Researcher: The target is a Roadblock/LAMTOR2 domain-containing protein from Zoogloeaceae, possibly just one domain of it. Its site spans a helical face, a strand edge and the adjoining loops.

The target sequence is MSAQHALQQVLHTPNVLGYVLCGADGQVVARDGRETDALTGVLVHFTRVAGQFGQRFGLDSFHEAQIHGKPLTVLCLPWQGGALGVVLDSRARLAEVALTVRRAMDGE

The starting design, a 93-residue minibinder, is NLLARRERAARKKRAKKAVKQIRKLVRKGELPPDIVRNIRRGIRRFNRETGLSDATYRVKIIIRPEDEDDEDEDDDDDDDGGDGTVTMDVPLN

Predicted complex (target, then binder):
């Protein structure tokens, strides 16, 4: 499944505001959605912090990282050696969004 | 495949140990200072960029290996650390 198809599905998920996709070396590979210019540095920073957390404690990878604020939540997921950061409205059903995102990333 | 099964078991065991260790550090307030500082820097930048001023953020990290099959065979013996989730509150004020 192409990255463009998976990211389209992420943006179509209810209450998803935008995303930033980082490669294995922390480069921004793609970004789209509302407020992404203002949030790009923040999302890159949080995906890096999640990776540092795993490395500091001797882990291969993290499964998921969430930063909960009001009105926004940031969801970080590992993706193809890098990470995907997703910005959600606080009204989002986070578990449903995470499942949808994972299915889209695992797609055909 | 026996090799893949052994690798999953090893990752799960390491993750359980790490979760217990991290939860202990969170309770004591002894997480590595550079990690805490980086989390706070990111949240402060987020507030500045969005114009928001939330007082506290909750950071939740899930360290369990990926659950690709919903029918877990023998994963119900992880009652030591729950679901592998580490939660910390990060006050900004």
């Amino acid at each position: 499944m192409s990255a463009q198809h998976a990211l389209q599905q992420v943006l179509h998920t209810p209450n998803v505001l935008g995303y930033v996709l980082c490669g294995a070396d922390g480069q921004v590979v793609a970004r789209d959605g509302r407020e992404t210019d203002a949030l790009t540095g923040v999302l890159v920073h949080f995906t890096r912090v999640a990776g540092q957390f795993g490395q500091r404690f001797g882990l291969d990878s993290f499964h998921e990282a969430q930063i909960h604020g009001k009105p926004l939540t940031v969801l970080c997921l590992p993706w193809q050696g890098g990470a995907l950061g997703v910005v959600l409205d606080s009204r989002a059903r986070l578990a449903e969004v995470a499942l949808t995102v994972r299915r889209a990333m695992d797609g055909e | 495949n026996l090799l893949a099964r052994r690798e999953r078991a090893a990752r799960k065991k390491r993750a359980k140990k790490a979760v217990k260790q991290i939860r202990k550090l969170v309770r004591k307030g002894e997480l590595p200072p550079d990690i805490v500082r980086n989390i706070r820097r990111g949240i402060r930048r987020f507030n500045r960029e969005t114009g928001l001023s939330d007082a506290t953020y909750r950071v939740k990290i899930i360290i369990r290996p990926e659950d690709e099959d919903d029918e877990d065979e023998d994963d119900d013996d992880d009652d030591d650390g729950g679901d592998g989730t580490v939660t910390m509150d990060v006050p900004l004020n």

How do they fit together?

Modeller: All structures and binding changes here are computed, and none is confirmed by measurement. The binder's two helices cover a hydrophobic stretch that includes the target's Val42, Phe46, Phe53 and Phe57. Its first strand pairs with the target's strand from His63 to His68.

Researcher: In the first round, does Arg64Lys make the binder attach better?

Modeller: No, it is predicted to attach less well, so the start remains the working design. Arg64, in a binder loop, only grazes the target's His63, yet lysine leaves no reliable pose. That faint contact doesn't explain the loss.

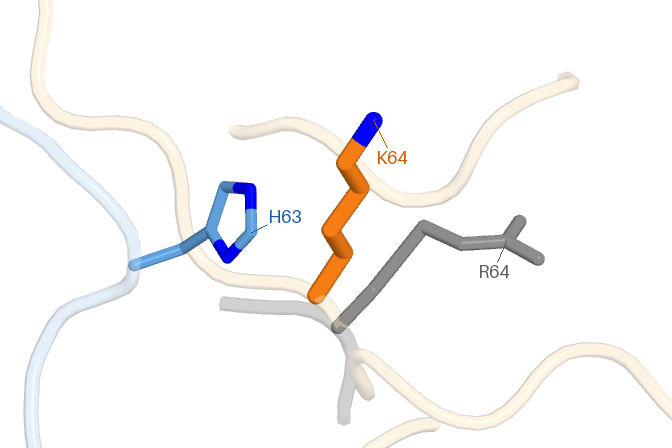
Arg64Lys beside the target's His63, with the old side chain gray, the new one orange and target residues blue. These views use one predicted model apiece and draw its polar contacts as dashes; the text follows the consensus of the predictions, so the two can differ.

Researcher: Is binding preserved, improved or reduced following Tyr57Ile?

Modeller: Reduced, in the prediction. Tyr57, on the binder's first strand, lies against the target's Ile67 and Gly69. With isoleucine the placement becomes uncertain, perhaps because a short, branched side chain cannot replace the broad ring.

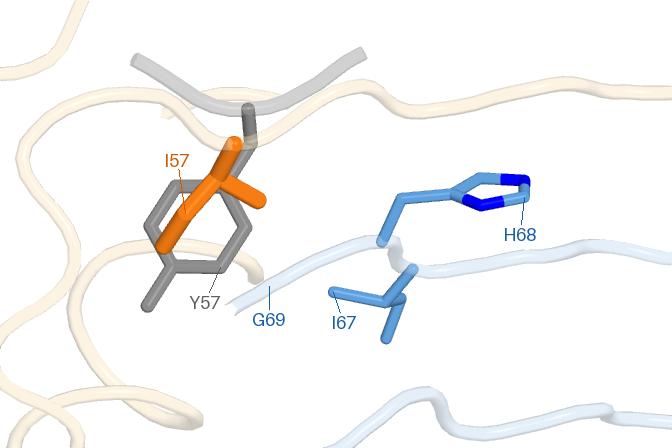
Tyr57Ile with the target's Ile67, His68 and Gly69.

Researcher: Can Gly42Asp out-bind the working design?

Modeller: No, it is expected to fall short. Gly42, in the binder's second helix, just brushes the target's Val42, His45 and Phe46. Aspartate gives no dependable pose, plausibly because burying a charge in this largely nonpolar spot is costly.

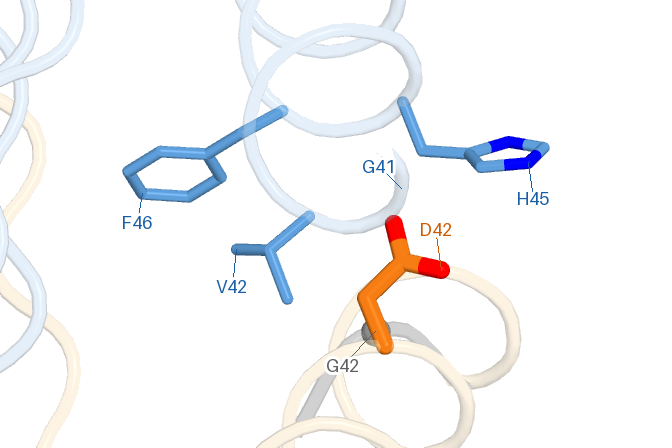
Gly42Asp with the target's Gly41, Val42, His45 and Phe46.

Researcher: Is Gly42Ala an upgrade?

Modeller: Yes, a predicted upgrade, and it becomes the working design. The new methyl rests on the target's His45, probably filling space that glycine leaves empty, and alanine also favors helices. The binder's Arg41 and Asn38 gain contact with the target's His45 and Arg48, respectively, although its Glu49 now approaches the target's like-charged Asp37.

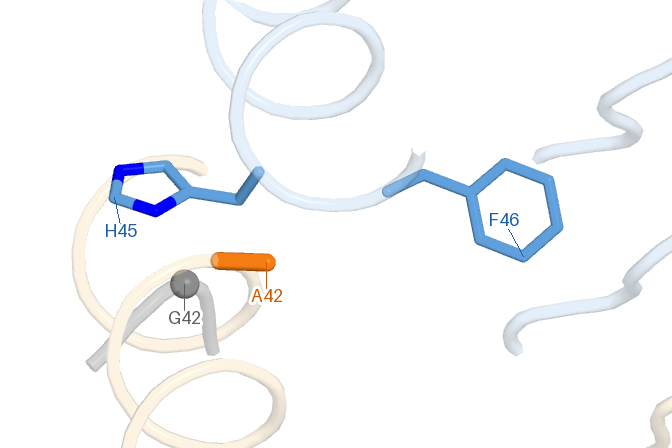
Gly42Ala with the target's His45 and Phe46.

Researcher: Should I prioritize Asn38Asp?

Modeller: There is no particular reason to, as computed binding is about unchanged. Asn38, in the binder's second helix, touches the target's Arg48 and hydrogen-bonds to its Gln52. Aspartate keeps both and adds a salt bridge to Arg48, whose benefit may be offset by the cost of shedding water. The working design stays.

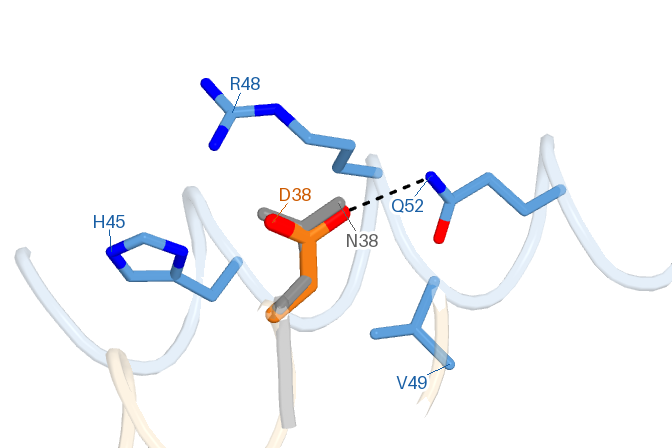
Asn38Asp with the target's His45, Arg48, Val49 and Gln52.

Researcher: How would the binder fare with Asn38Asp/Phe46Met?

Modeller: Likely worse than the working design. Phe46, in the binder's second helix, nestles among the target's Ala38, Val42, Leu72 and Val74, whereas methionine keeps only Val42. Asp38 also makes neither its salt bridge nor its hydrogen bond here. Since Asn38Asp alone is neutral, losing the ring is the probable cause.

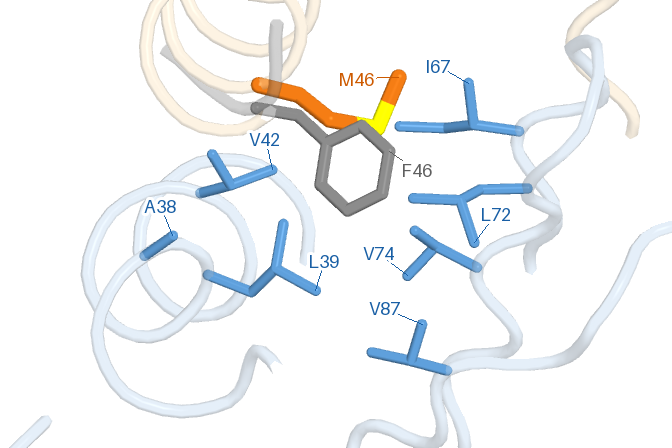
Phe46Met with target residues including Ala38, Val42, Leu72 and Val74.

Researcher: Does the binder attach better after Lys60Gln/Ile63Lys?

Modeller: No, predicted attachment is far weaker. The binder's Lys60 pairs backbones with the target's Gln66, and Ile63, just past that binder strand, rests on the target's Leu59. The variant has no trustworthy pose. A charge replacing that hydrophobic contact could be responsible, but the two mutations aren't separated.

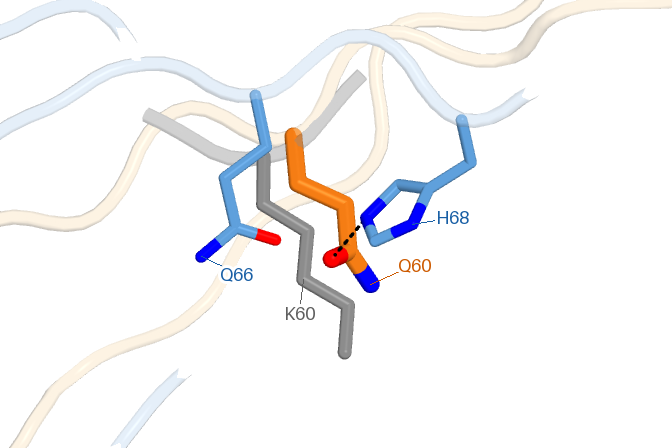
Lys60Gln with the target's Gln66 and His68.

Researcher: What happens to binding with Lys60Met?

Modeller: It is modelled as preserved, and we keep lysine. Methionine retains the backbone bond to the target's Gln66 and lies along its Gln66 and His68 as lysine does, suggesting that the charge is dispensable.

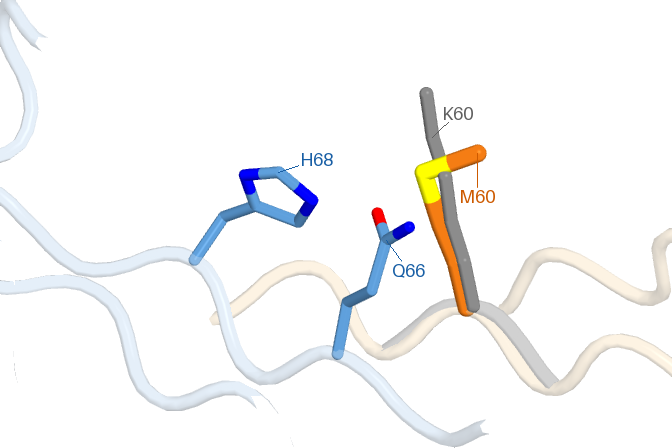
Lys60Met with the target's Gln66 and His68.

Researcher: Can Gln21Asp/Arg45Thr beat the working design?

Modeller: No, the prediction is a tie, so neither is kept. In the binder's first helix, Gln21 leans on the target's Phe57, and aspartate loses that contact. In its second helix, Thr45 meets the target's Gly41 as arginine does. Neither original side chain seems essential.

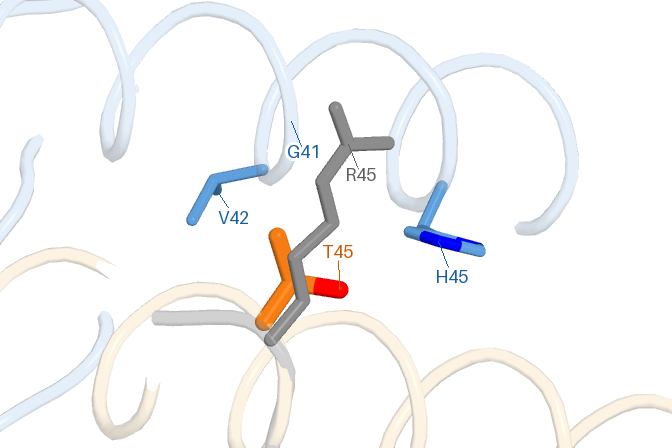
Arg45Thr with the target's Gly41, Val42 and His45.

Researcher: Is Gln21Glu an upgrade?

Modeller: No, it is a predicted sideways move and isn't adopted. Glutamate has nearly glutamine's shape and still reaches the target's Phe57. The binder's Asn38 parts from the target's Arg48 with no evident cost.

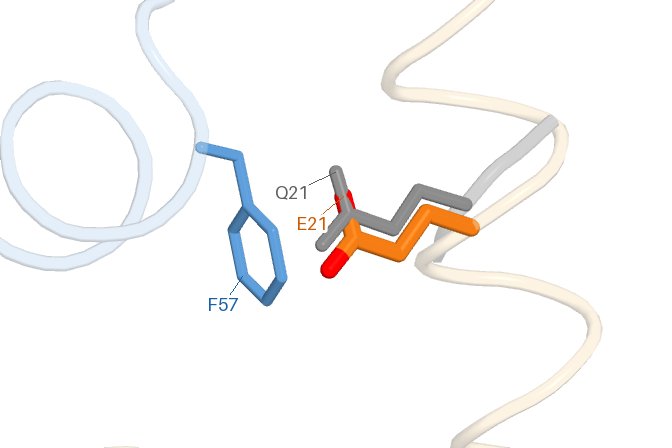
Gln21Glu with the target's Phe57.

Researcher: Should Gln21Arg/Arg64Ile be a priority?

Modeller: Yes, predicted binding rises, and both join Gly42Ala in the working design. Arg21 only skims the target's Arg56 and Phe57, and Ile64 makes no lasting contact. Elsewhere, the binder's Ile39 and Pro65 gain the target's Phe46 and His63, respectively, while its Lys60 leaves the target's His68. The benefit may come from a subtle reseating, and neither mutation can be credited alone.

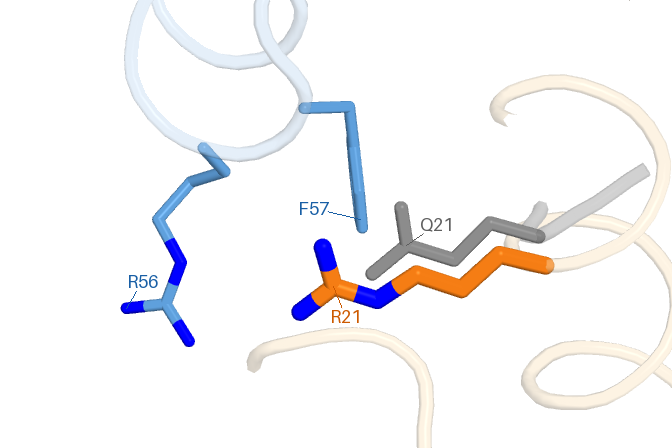
Gln21Arg with the target's Arg56 and Phe57.

Researcher: How would Ala15Val/Ile64Lys compare?

Modeller: Likely worse than the working design. Position 15, in the binder's first helix, grazes the target's Leu59 either way. Lys64 gains contact with the target's His63, but the binder's Ile39 leaves the target's Phe46, and its Asp54 loses a hydrogen bond to the backbone of the target's Lys70. Those losses may outweigh the gain.

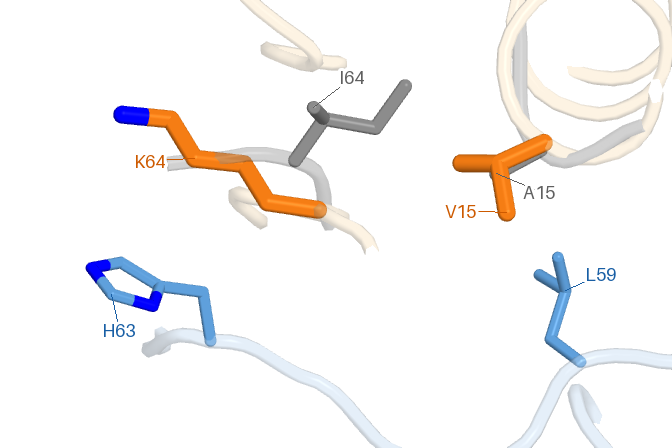
Ile64Lys and Ala15Val with the target's Leu59 and His63.

Researcher: Does Arg41Leu/Ile64Lys improve attachment?

Modeller: No, the binder is expected to attach less well. Leu41, in its second helix, lies on the target's His45 as arginine does, and Lys64 again meets the target's His63. However, the binder's Ile39 and Val59 both come away from the target's Phe46. Every variant with Lys64 has fared worse, which makes it the suspect, though this round doesn't isolate it.

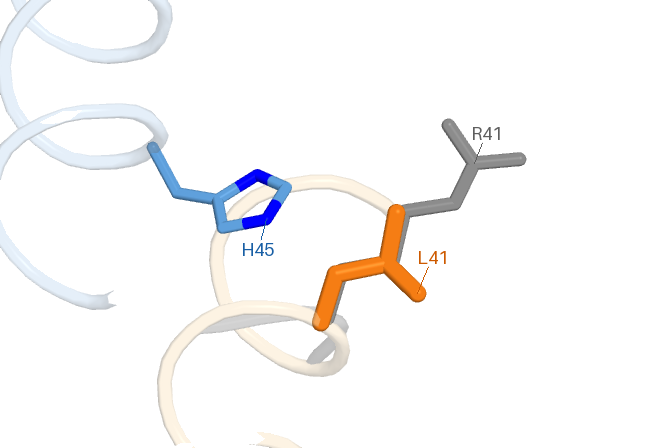
Arg41Leu with the target's His45.

Researcher: Is binding preserved, improved or reduced with Ile39Tyr?

Modeller: Greatly reduced, by prediction. From the binder's second helix, both side chains reach the target's Phe46 and Val49, and the only contact lost is between the binder's Asp54 and the target's Lys70. That hardly explains so large a drop, though a bulky ring with a hydroxyl may fit this hydrophobic patch poorly.

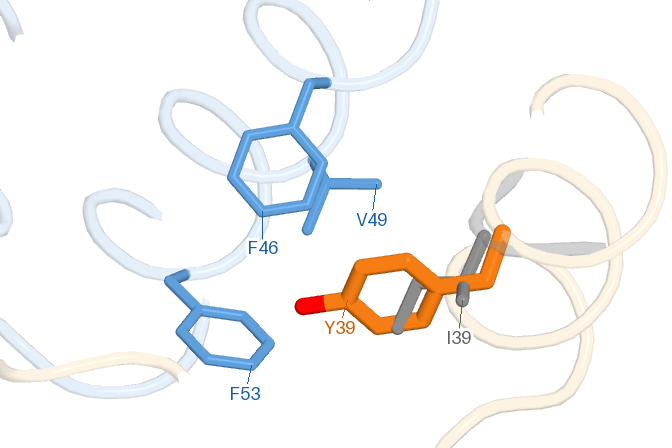
Ile39Tyr with the target's Phe46, Val49 and Phe53.

Researcher: Can Thr50Asp out-bind the working design?

Modeller: No, its computed binding falls short. Thr50, at the end of the binder's second helix, touches the target's Glu35. Aspartate loses that contact, plausibly through charge repulsion. The binder's Asn38 gains a hydrogen bond to the target's His45, but its Ile39 and Asp54 let go of the target's Phe46 and Lys70, respectively.

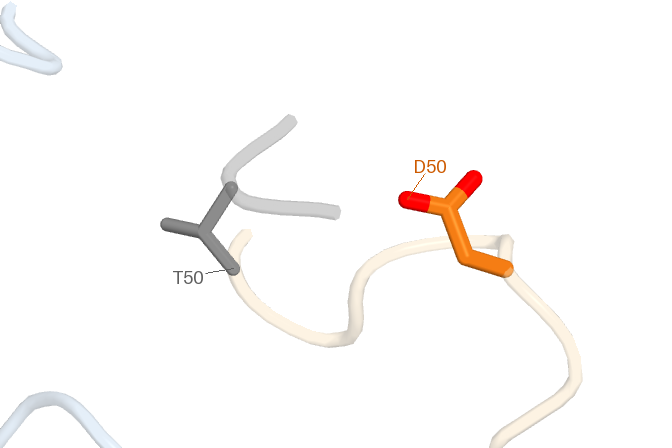
Thr50Asp, with the old binder overlaid on the new pose and no target residue near enough to draw.

Researcher: Is Arg21Ile/Ala42Asn an upgrade?

Modeller: No, it is a large predicted downgrade. The binder's Arg21 is peripheral, whereas its Ala42 sits against the target's His45 and Phe46. The variant has no convincing pose. Together with Gly42Asp, this suggests that position 42 rejects larger polar groups, although Ile21 may contribute.

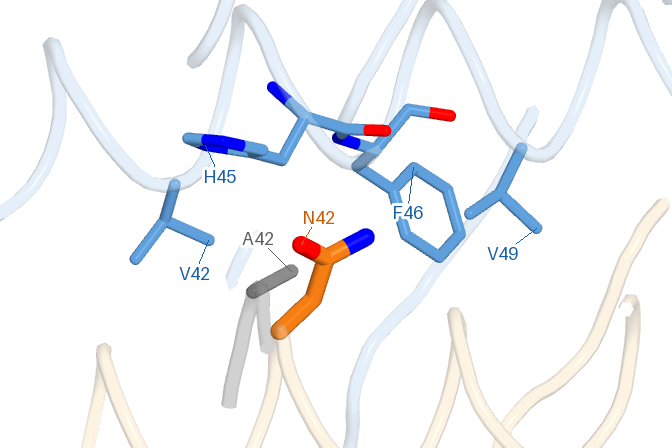
Ala42Asn with the target's Val42, His45, Phe46 and Val49.

Researcher: Should I prioritize Arg58Lys?

Modeller: Not particularly, as predicted binding hardly moves, and arginine stays. This binder strand position bonds to the target's His68 backbone to backbone, which either residue can do.

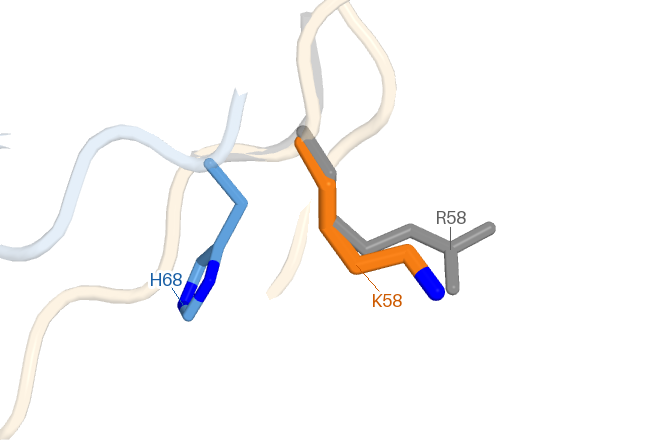
Arg58Lys with the target's His68.

Researcher: How would the binder fare carrying Ile61Phe/Ile62Pro?

Modeller: Likely far worse than the working design. On the binder's strand, Phe61 keeps isoleucine's contacts with the target's Phe53 and Phe62 and adds its Gly54 and Leu59. But the binder's Ile62 forms backbone hydrogen bonds with the target's His63 and Glu64, and these vanish with proline, which has no amide hydrogen. The pose shifts. Broken strand pairing is the likely cause, though crowding by Phe61 can't be excluded.

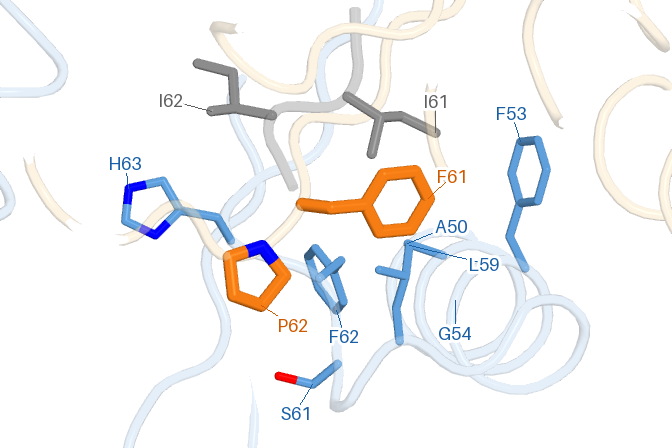
Ile61Phe and Ile62Pro, with the old binder overlaid on the new pose, near target residues including Phe53, Leu59, Phe62 and His63.

Researcher: Which design is best overall?

Modeller: The one carrying Gln21Arg/Gly42Ala/Arg64Ile. It is predicted to bind far better than the start, with a confidently modelled interface.

Its sequence is NLLARRERAARKKRAKKAVKRIRKLVRKGELPPDIVRNIRRAIRRFNRETGLSDATYRVKIIIIPEDEDDEDEDDDDDDDGGDGTVTMDVPLN

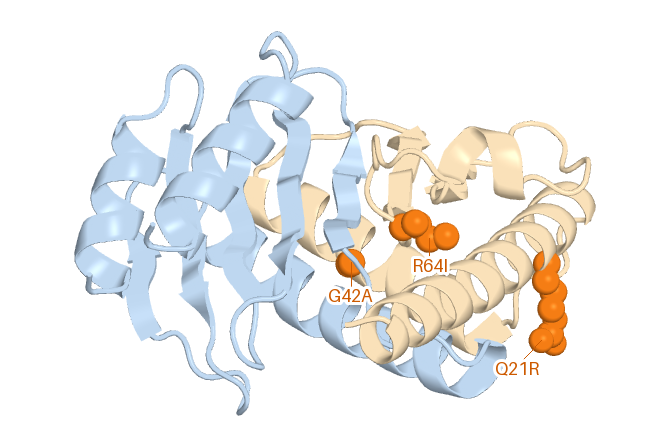
The final complex, with the target pale blue, the binder pale orange and side chains that differ from the start as orange spheres.

Researcher: What does this target want from a binder?

Modeller: The predictions favor close hydrophobic packing beside an intact strand pairing. On the binder's second helix, that means a small alanine at 42, an aliphatic isoleucine at 39 and an aromatic ring at 46. Its Ile22, Leu25 and Ile35, untested here, cover the target's Phe53 and Phe57.

Along the binder's strand, the predictions favor tyrosine at 57, backbone pairing at 58, 60 and 62, and probably hydrophobic side chains at 61 and 63. Binder positions 38, 45, 58 and 60 tolerate some substitution, and Arg21 and Ile64 are favored as a pair.

They disfavor larger polar groups at 42, tyrosine at 39, an acid at 50 near the target's Glu35, lysine at 64 and probably proline in the paired strand. An added contact or salt bridge doesn't by itself raise predicted binding.